# Side-chain choices in a minibinder against an archaeal protein

The starting design was an 88-residue minibinder that set a helix and a strand against its target, a dinitrogenase iron-molybdenum cofactor biosynthesis domain-containing protein from a Desulfurococcaceae archaeon.

Target sequence: MSIAVLTCKGSIVTSYDEAEELVVYDMDSRTVKLLLKKPSSIEVLEDLFEDQGYDFWVFITTSISEYMREVIEYMGVKVQIVRSGSLREVLEELFVL

Starting design: NWEVYRINISDDESGEEVLERIKSIHGSLEFLKAVATASSYELRLAGEDEEVVVKAVEDGKEVEVTMTYSQAEALLAAVEKEIARLSQ

Predicted starting complex, target first:
């Protein structure tokens, strides 16, 4: 199962700092699966990446600190930077809907 | 693009009752797995005194359930049992 996570506020893809939610998108079925509150700790974020079993994970945001990027990439998840836009627009640019 | 179904939970609804209301909207195995994942995640974030909001999406339908911590625990247990039943 190939999963993308997007940092969002409302239906808009934002920076990690601005985001209030993580959107979990299944790239194989091309559907949003989960809307999760942005975690307060790295440990909870780490558990999210470990609990689902996956072939590939990507973390999509408009900007993120170098520290948090390193944390996420250390877990084996690619960080991909995009322009801000609606969730639908960003997903259409990156993946087939 | 998404329809949002906000489920109003009474204080005394059991995990099984909440699960049945969720299933009346969308009851696929994959959706129930998403509900379980969201429930487990949100319970880890919330303090025991805080409300838990569980959100899961399938086929353009979002289910949003606001519950007490204990209700979310009961829901998670009920959903995990149903997933096991359906996976056989």

Along the binder's second helix, T37 rested against target L34 and Q52, Y41 against target L36, K37 and V44, and L45 against target K37, P39 and V44. Binder Y41 and E42 hydrogen-bonded to the backbone of target K37, and binder R44 formed a salt bridge with target D47. On the binder's second strand, K55 paired with target E21, while V57 made a backbone hydrogen bond with target K33. Both touched target L35, and binder V57 and the loop residue W2 met target V32.

All structures and binding changes described here are computational predictions, not experimental observations. Each variant was built on the best design so far, called the baseline, and compared with it. Substitutions always refer to the binder.

## The second helix and its neighboring strand

W2V+T37Q was predicted to diminish binding greatly. The variant could not be placed reliably on the target. Valine offers target V32 much less surface than tryptophan, and glutamine may have fitted poorly beside target L34 and Q52, but the two effects could not be separated.

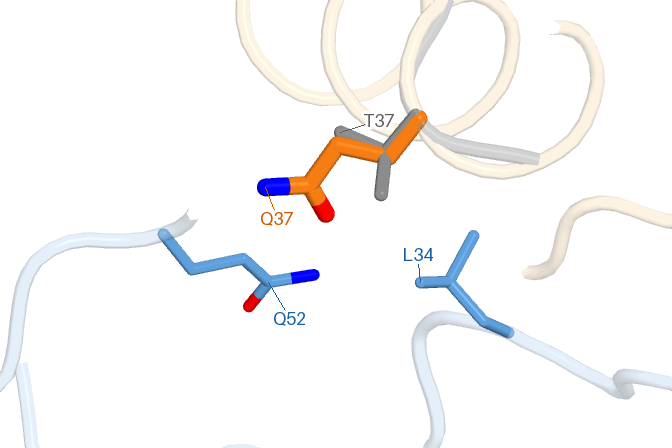
T37Q overlaid on the earlier pose near target L34 and Q52, with the old side chain gray, the new one orange and target residues blue. Dashes in these pictures mark polar contacts in a single prediction; only those that persist from model to model count as bonds in the text.

L45N+Y69H ranked far higher and became the baseline. Leucine had offered only nonpolar contact. Asparagine stayed against target P39 and V44 while hydrogen-bonding to the backbone of target K37, K38 and S40 and to the S40 side chain. A small amide suits a loop with exposed peptide groups, so it probably drove the gain. Binder position 69, on the third helix, made no lasting contact before or after.

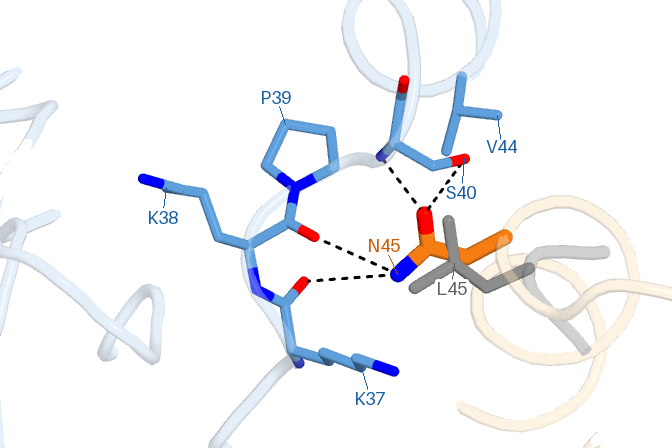
L45N beside target K37, K38, P39, S40 and V44.

W2L+K55F was expected to be a much weaker binder. Leucine lost the tryptophan's contacts with target V32 and L35. Phenylalanine preserved the packing and backbone bond with target L35 but had no charge to offer target E21. New salt bridges elsewhere evidently did not compensate.

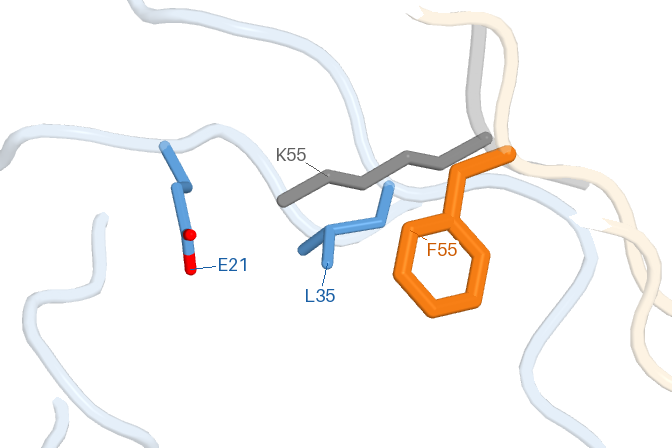
K55F with target E21 and L35.

## The middle of the helix face

For Y41K+K55M, the predicted effect was strongly negative. In the baseline, the tyrosine lay among target L36, P39, V44 and L48, a hydrophobic patch where a charged lysine would probably be costly. Methionine also removed the charge facing target E21. No dependable binding arrangement emerged.

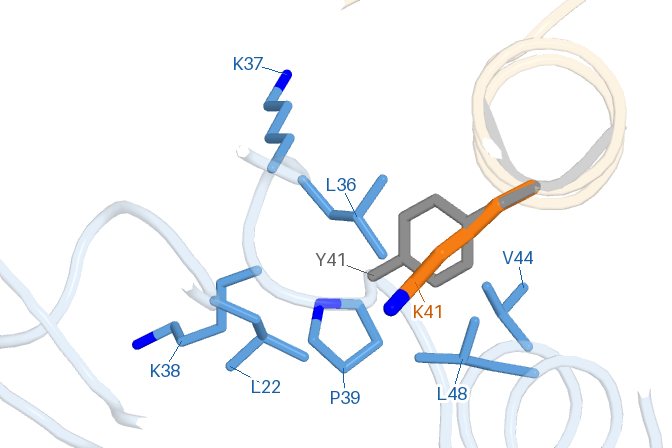
Y41K superimposed on the earlier pose, among target L36, K37, P39, V44 and L48.

Y41R+R44N underperformed severely in silico, and its placement was also uncertain. Arginine brought charge to the same hydrophobic patch, while the short, neutral asparagine could not reproduce the salt bridge to target D47. Either change could have contributed.

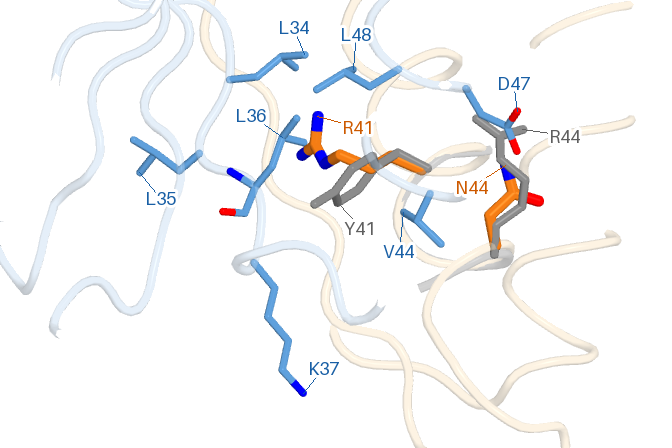
Y41R+R44N overlaid on the earlier pose near target L36, K37, V44, D47 and L48.

A34I+Y41L ranked far lower and yielded no reliable complex. Leucine kept hydrophobic character but lacked the tyrosine's ring and the hydroxyl for bonding to target K37. Isoleucine added branched bulk where alanine had only grazed target K33, L34 and Y54.

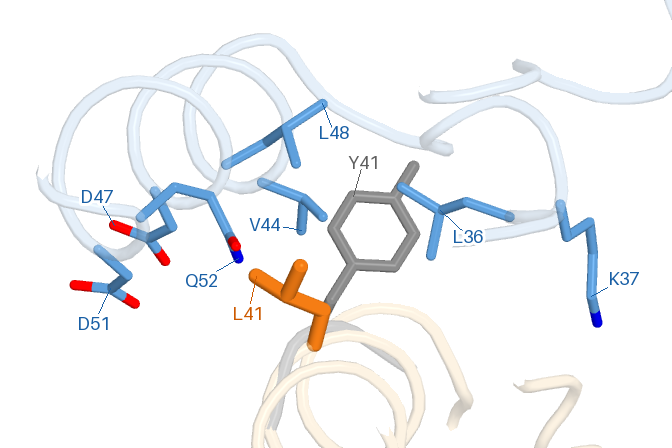
Y41L with target L36, K37, V44, D47 and L48.

Y41M+E62K was predicted to diminish binding sharply, again without a well-defined pose. Flexible methionine may be a poor replacement for a rigid ring that also hydrogen-bonds. The charge reversal on the binder's third strand affected a residue that had only brushed target L35, and its share was unclear.

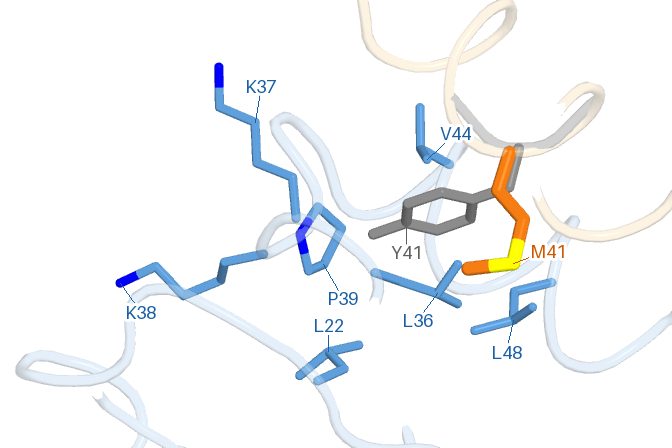
Y41M placed on the earlier pose, among target L22, L36, P39, V44 and L48.

The predicted effect of A38S+E42D was large and negative. Serine, like alanine, made only glancing contact with target L34 and L36. Aspartate kept the glutamate's charge but lost its hydrogen bond to the target K37 backbone, plausibly because it is one carbon shorter. The bonds from binder N45 to target K37 and from binder K55 to target L35 also disappeared.

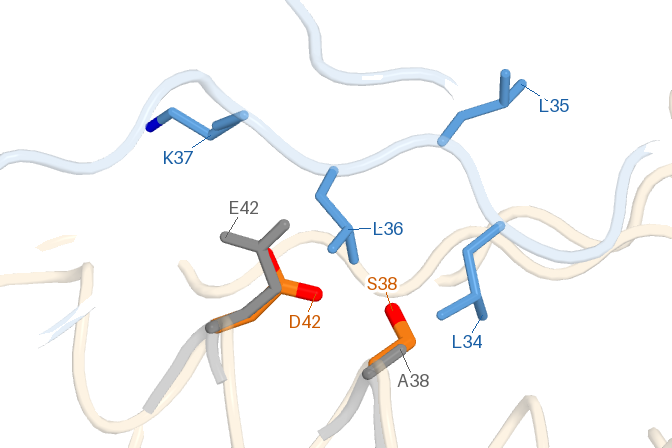
A38S+E42D beside target L34, L35, L36 and K37.

## The rim of the interface

H26V+R44K outperformed the baseline in silico and was carried forward. Lysine maintained the arginine's packing and salt bridge with target D47, and binder loop position 26 engaged the target in neither form. The contacts did not explain the gain.

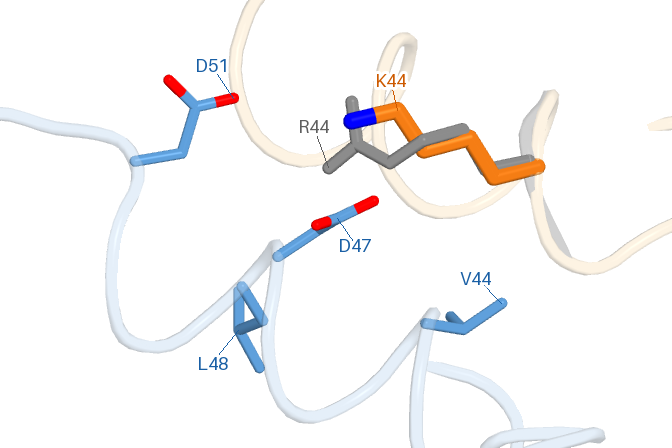
R44K near target V44, D47, L48 and D51.

E13K+V53T ranked about level with the baseline and was not kept. Neither the loop position nor the strand position had a persistent target partner before or after. Elsewhere, binder E62 gained contact with target L35, while binder N45 lost its bond to target K37.

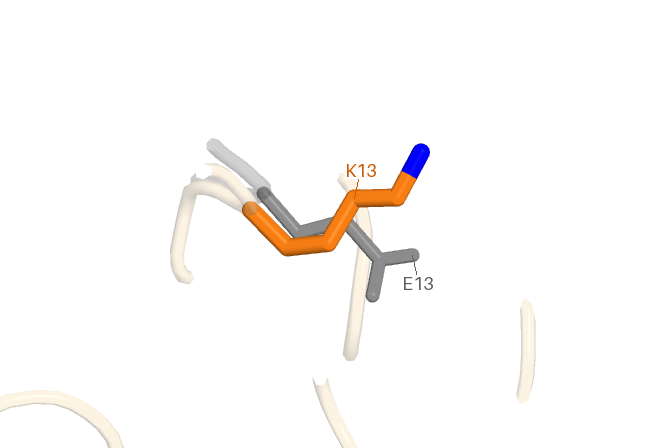
E13K, with no target residue near enough to be drawn.

A34D+E62L was predicted to boost binding and became the baseline. Where alanine had scarcely reached the target, aspartate formed a salt bridge with target K33 and a hydrogen bond with target Y54. Leucine settled against target L35, a better chemical match for that nonpolar side chain than glutamate. Both substitutions added contacts, so neither could take sole credit.

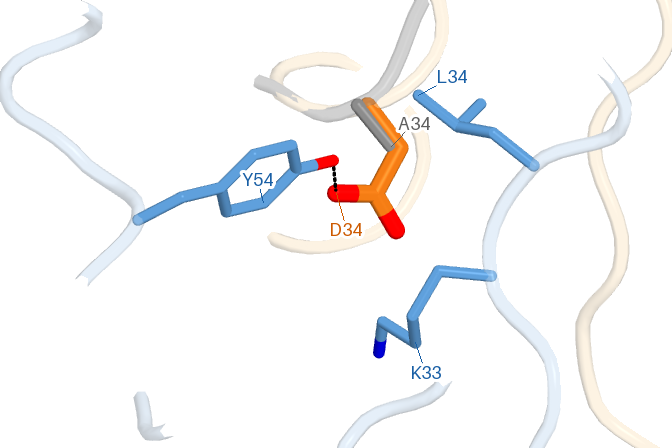
A34D with target K33, L34 and Y54.

## The hydrophobic patch and adjoining backbone

Y41W+V57H was expected to be a weaker binder. Tryptophan retained the tyrosine's contacts, including the bond to target K37, and also reached target L22 and L45. Histidine kept the backbone pairing with target K33 but exchanged packing against target V32 for a hydrogen bond to its backbone. The cost may have come from that exchange or from accommodating the larger ring.

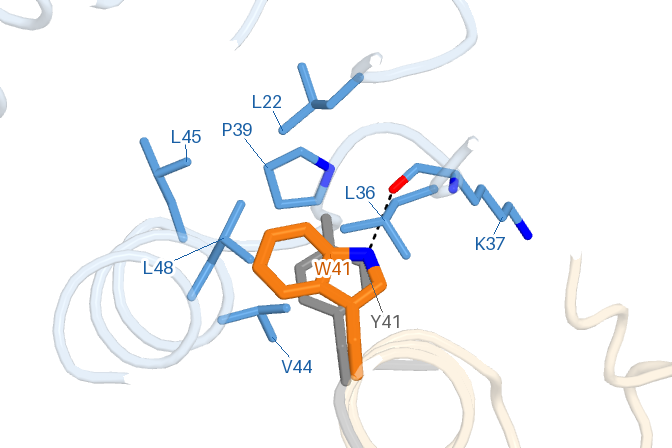
Y41W among target L22, L36, K37, P39, V44, L45 and L48.

Y41F+V57S ranked far below the baseline, with no trustworthy placement. Phenylalanine lacks the hydroxyl needed for the bond to target K37, and serine offers little nonpolar surface to target V32. Weakening the helix and strand contacts together may explain the size of the drop.

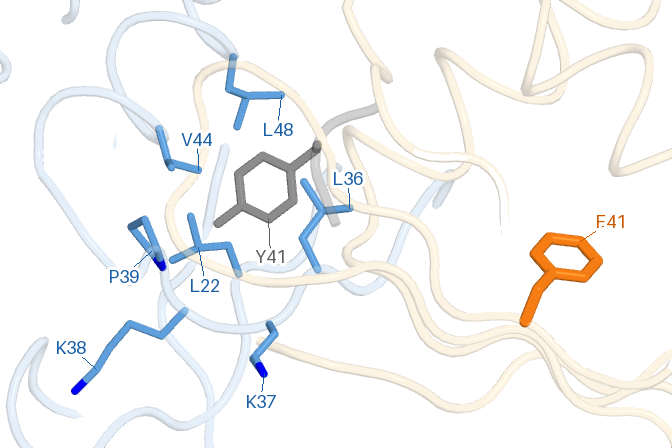
Y41F overlaid on the earlier pose near target L36, K37, P39, V44 and L48.

Y41L+L62I underperformed in silico. This time a complex was resolved with leucine at binder position 41: it touched target D47 and L48, but lost target L36, P39 and V44 and the bond to K37. Isoleucine only skimmed target L35, and binder N45 lost part of its hydrogen-bond network. The tyrosine may therefore help position its neighbors.

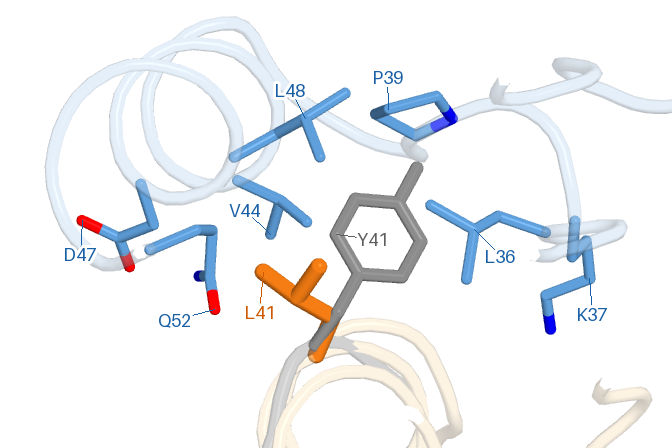
Y41L with target L36, K37, P39, V44, D47 and L48.

E42Y+K55T had a strongly negative predicted effect. The new tyrosine kept the bond to the target K37 backbone, added one to target L35 and lay against target L36 and K37. Threonine, however, lost both the salt bridge to target E21 and the backbone pairing with target L35. As with K55F, losing the lysine was a plausible cause, though not an isolated one.

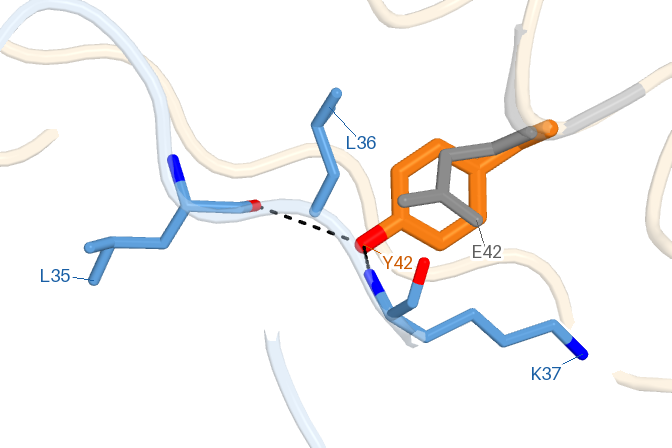
E42Y beside target L35, L36 and K37.

N45Y+A56T was expected to be a far weaker binder. Tyrosine contacted target V44 and hydrogen-bonded to target D47, abandoning the asparagine's network with target K37, K38 and S40. Threonine remained as marginal to target K33 and L34 as alanine had been. The lost network seemed the likelier cause, and binder A38, Y41 and L62 also lost packing contacts.

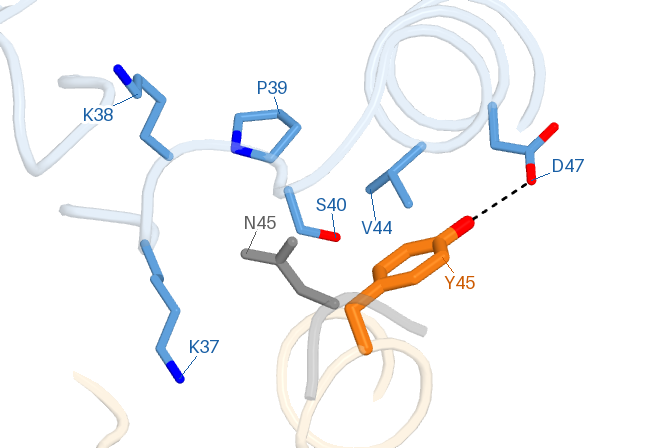
N45Y near target K37, K38, P39, S40, V44 and D47.

## Around target K33

E42D+V57M ranked much lower, and the binder shifted on the target. Aspartate again failed to bond to target K37, and binder N45 lost its bond there too. Methionine touched target V32 and L34, but the valine's backbone pairing with target K33 was gone. Extra nonpolar contact apparently could not make up for these hydrogen bonds.

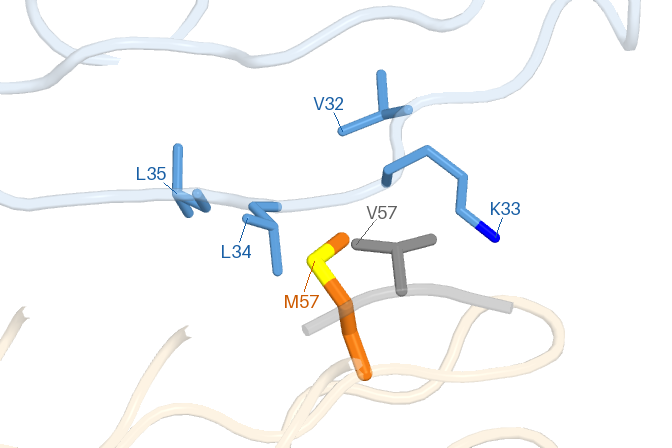
V57M along target V32, K33, L34 and L35.

The predicted effect of E30Q+D34L was roughly neutral, so the baseline stood. Glutamine touched target M1, giving up a salt bridge with target K33 but also an unfavorable approach to target D26. Leucine replaced the aspartate's polar bonds with packing against target K33, L34 and Y54, while binder E58 took up a salt bridge with target K33. Gains and losses may have balanced.

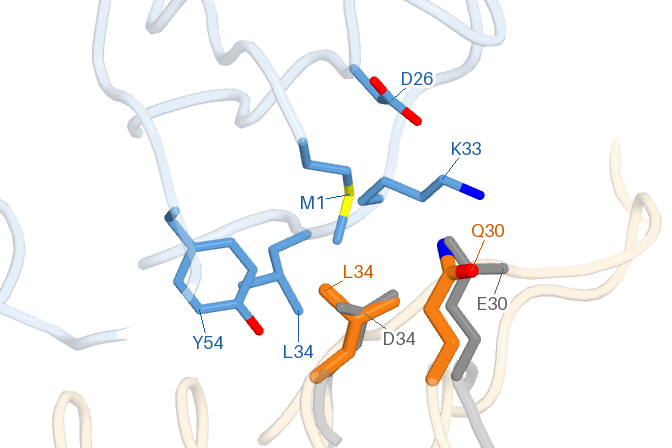
E30Q+D34L with target M1, D26, K33, L34 and Y54.

E30D+T37I ranked about the same as the baseline and was not adopted. The shorter aspartate withdrew from both the attraction of target K33 and the repulsion of target D26. Isoleucine lost the threonine's hydrogen bond to target D51 but rested against target G53 and Y54, suggesting that this edge accepts either chemistry.

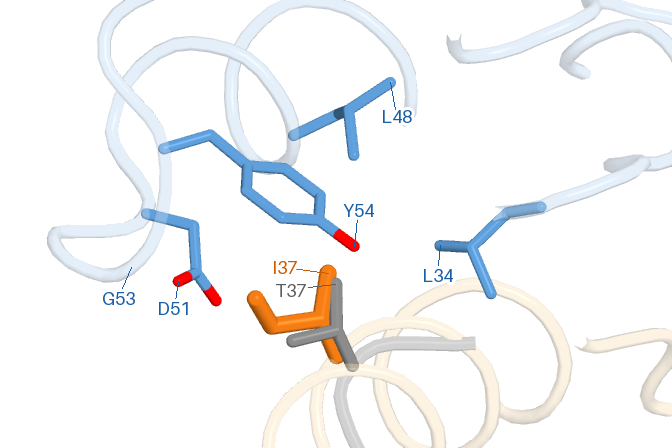
T37I near target L34, L48, D51, G53 and Y54.

## The interface as a whole

The best design was the baseline established by A34D+E62L. It carried H26V+A34D+R44K+L45N+E62L+Y69H, ranked far higher than the start and had a confidently predicted interface.

Final design: NWEVYRINISDDESGEEVLERIKSIVGSLEFLKDVATASSYELKNAGEDEEVVVKAVEDGKLVEVTMTHSQAEALLAAVEKEIARLSQ

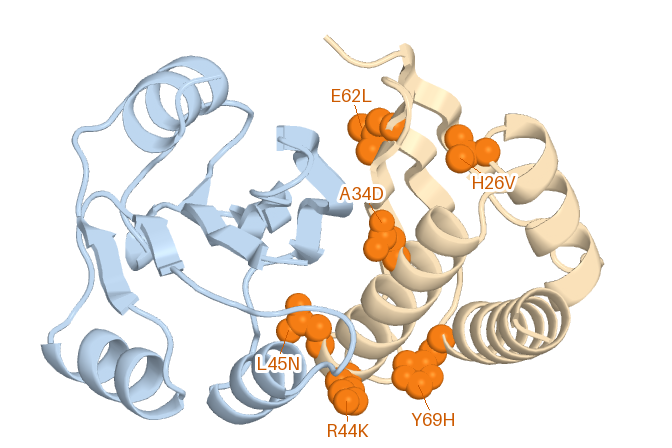
The final complex, with the target pale blue, the binder pale orange and side chains that differ from the start shown as orange spheres.

Because substitutions came in pairs, preferences at single positions are inferences. On the binder's helix, the predictions favor tyrosine at 41, covering target L36, P39, V44 and L48 while bonding to the K37 backbone. They also favor glutamate at 42, long enough to reach that backbone, and asparagine at 45 to engage the adjoining target loop. A positive side chain at binder position 44 complements target D47.

On the binder's strands, the predictions favor lysine at 55 opposite target E21, valine at 57 against target V32 and leucine at 62 against target L35, with the backbone pairing intact. Tryptophan at binder position 2 covers the same nonpolar surface. Binder positions 30, 34 and 37 appear more permissive, and position 34 can meet target K33 and Y54 through either polar bonds or packing.

The predictions argue against replacing binder Y41, shortening E42, putting a bulky ring at 45 or removing the charge at 55. They favor a binder that covers the target's hydrophobic patch and satisfies the exposed backbone beside it, without trading either for extra contacts elsewhere.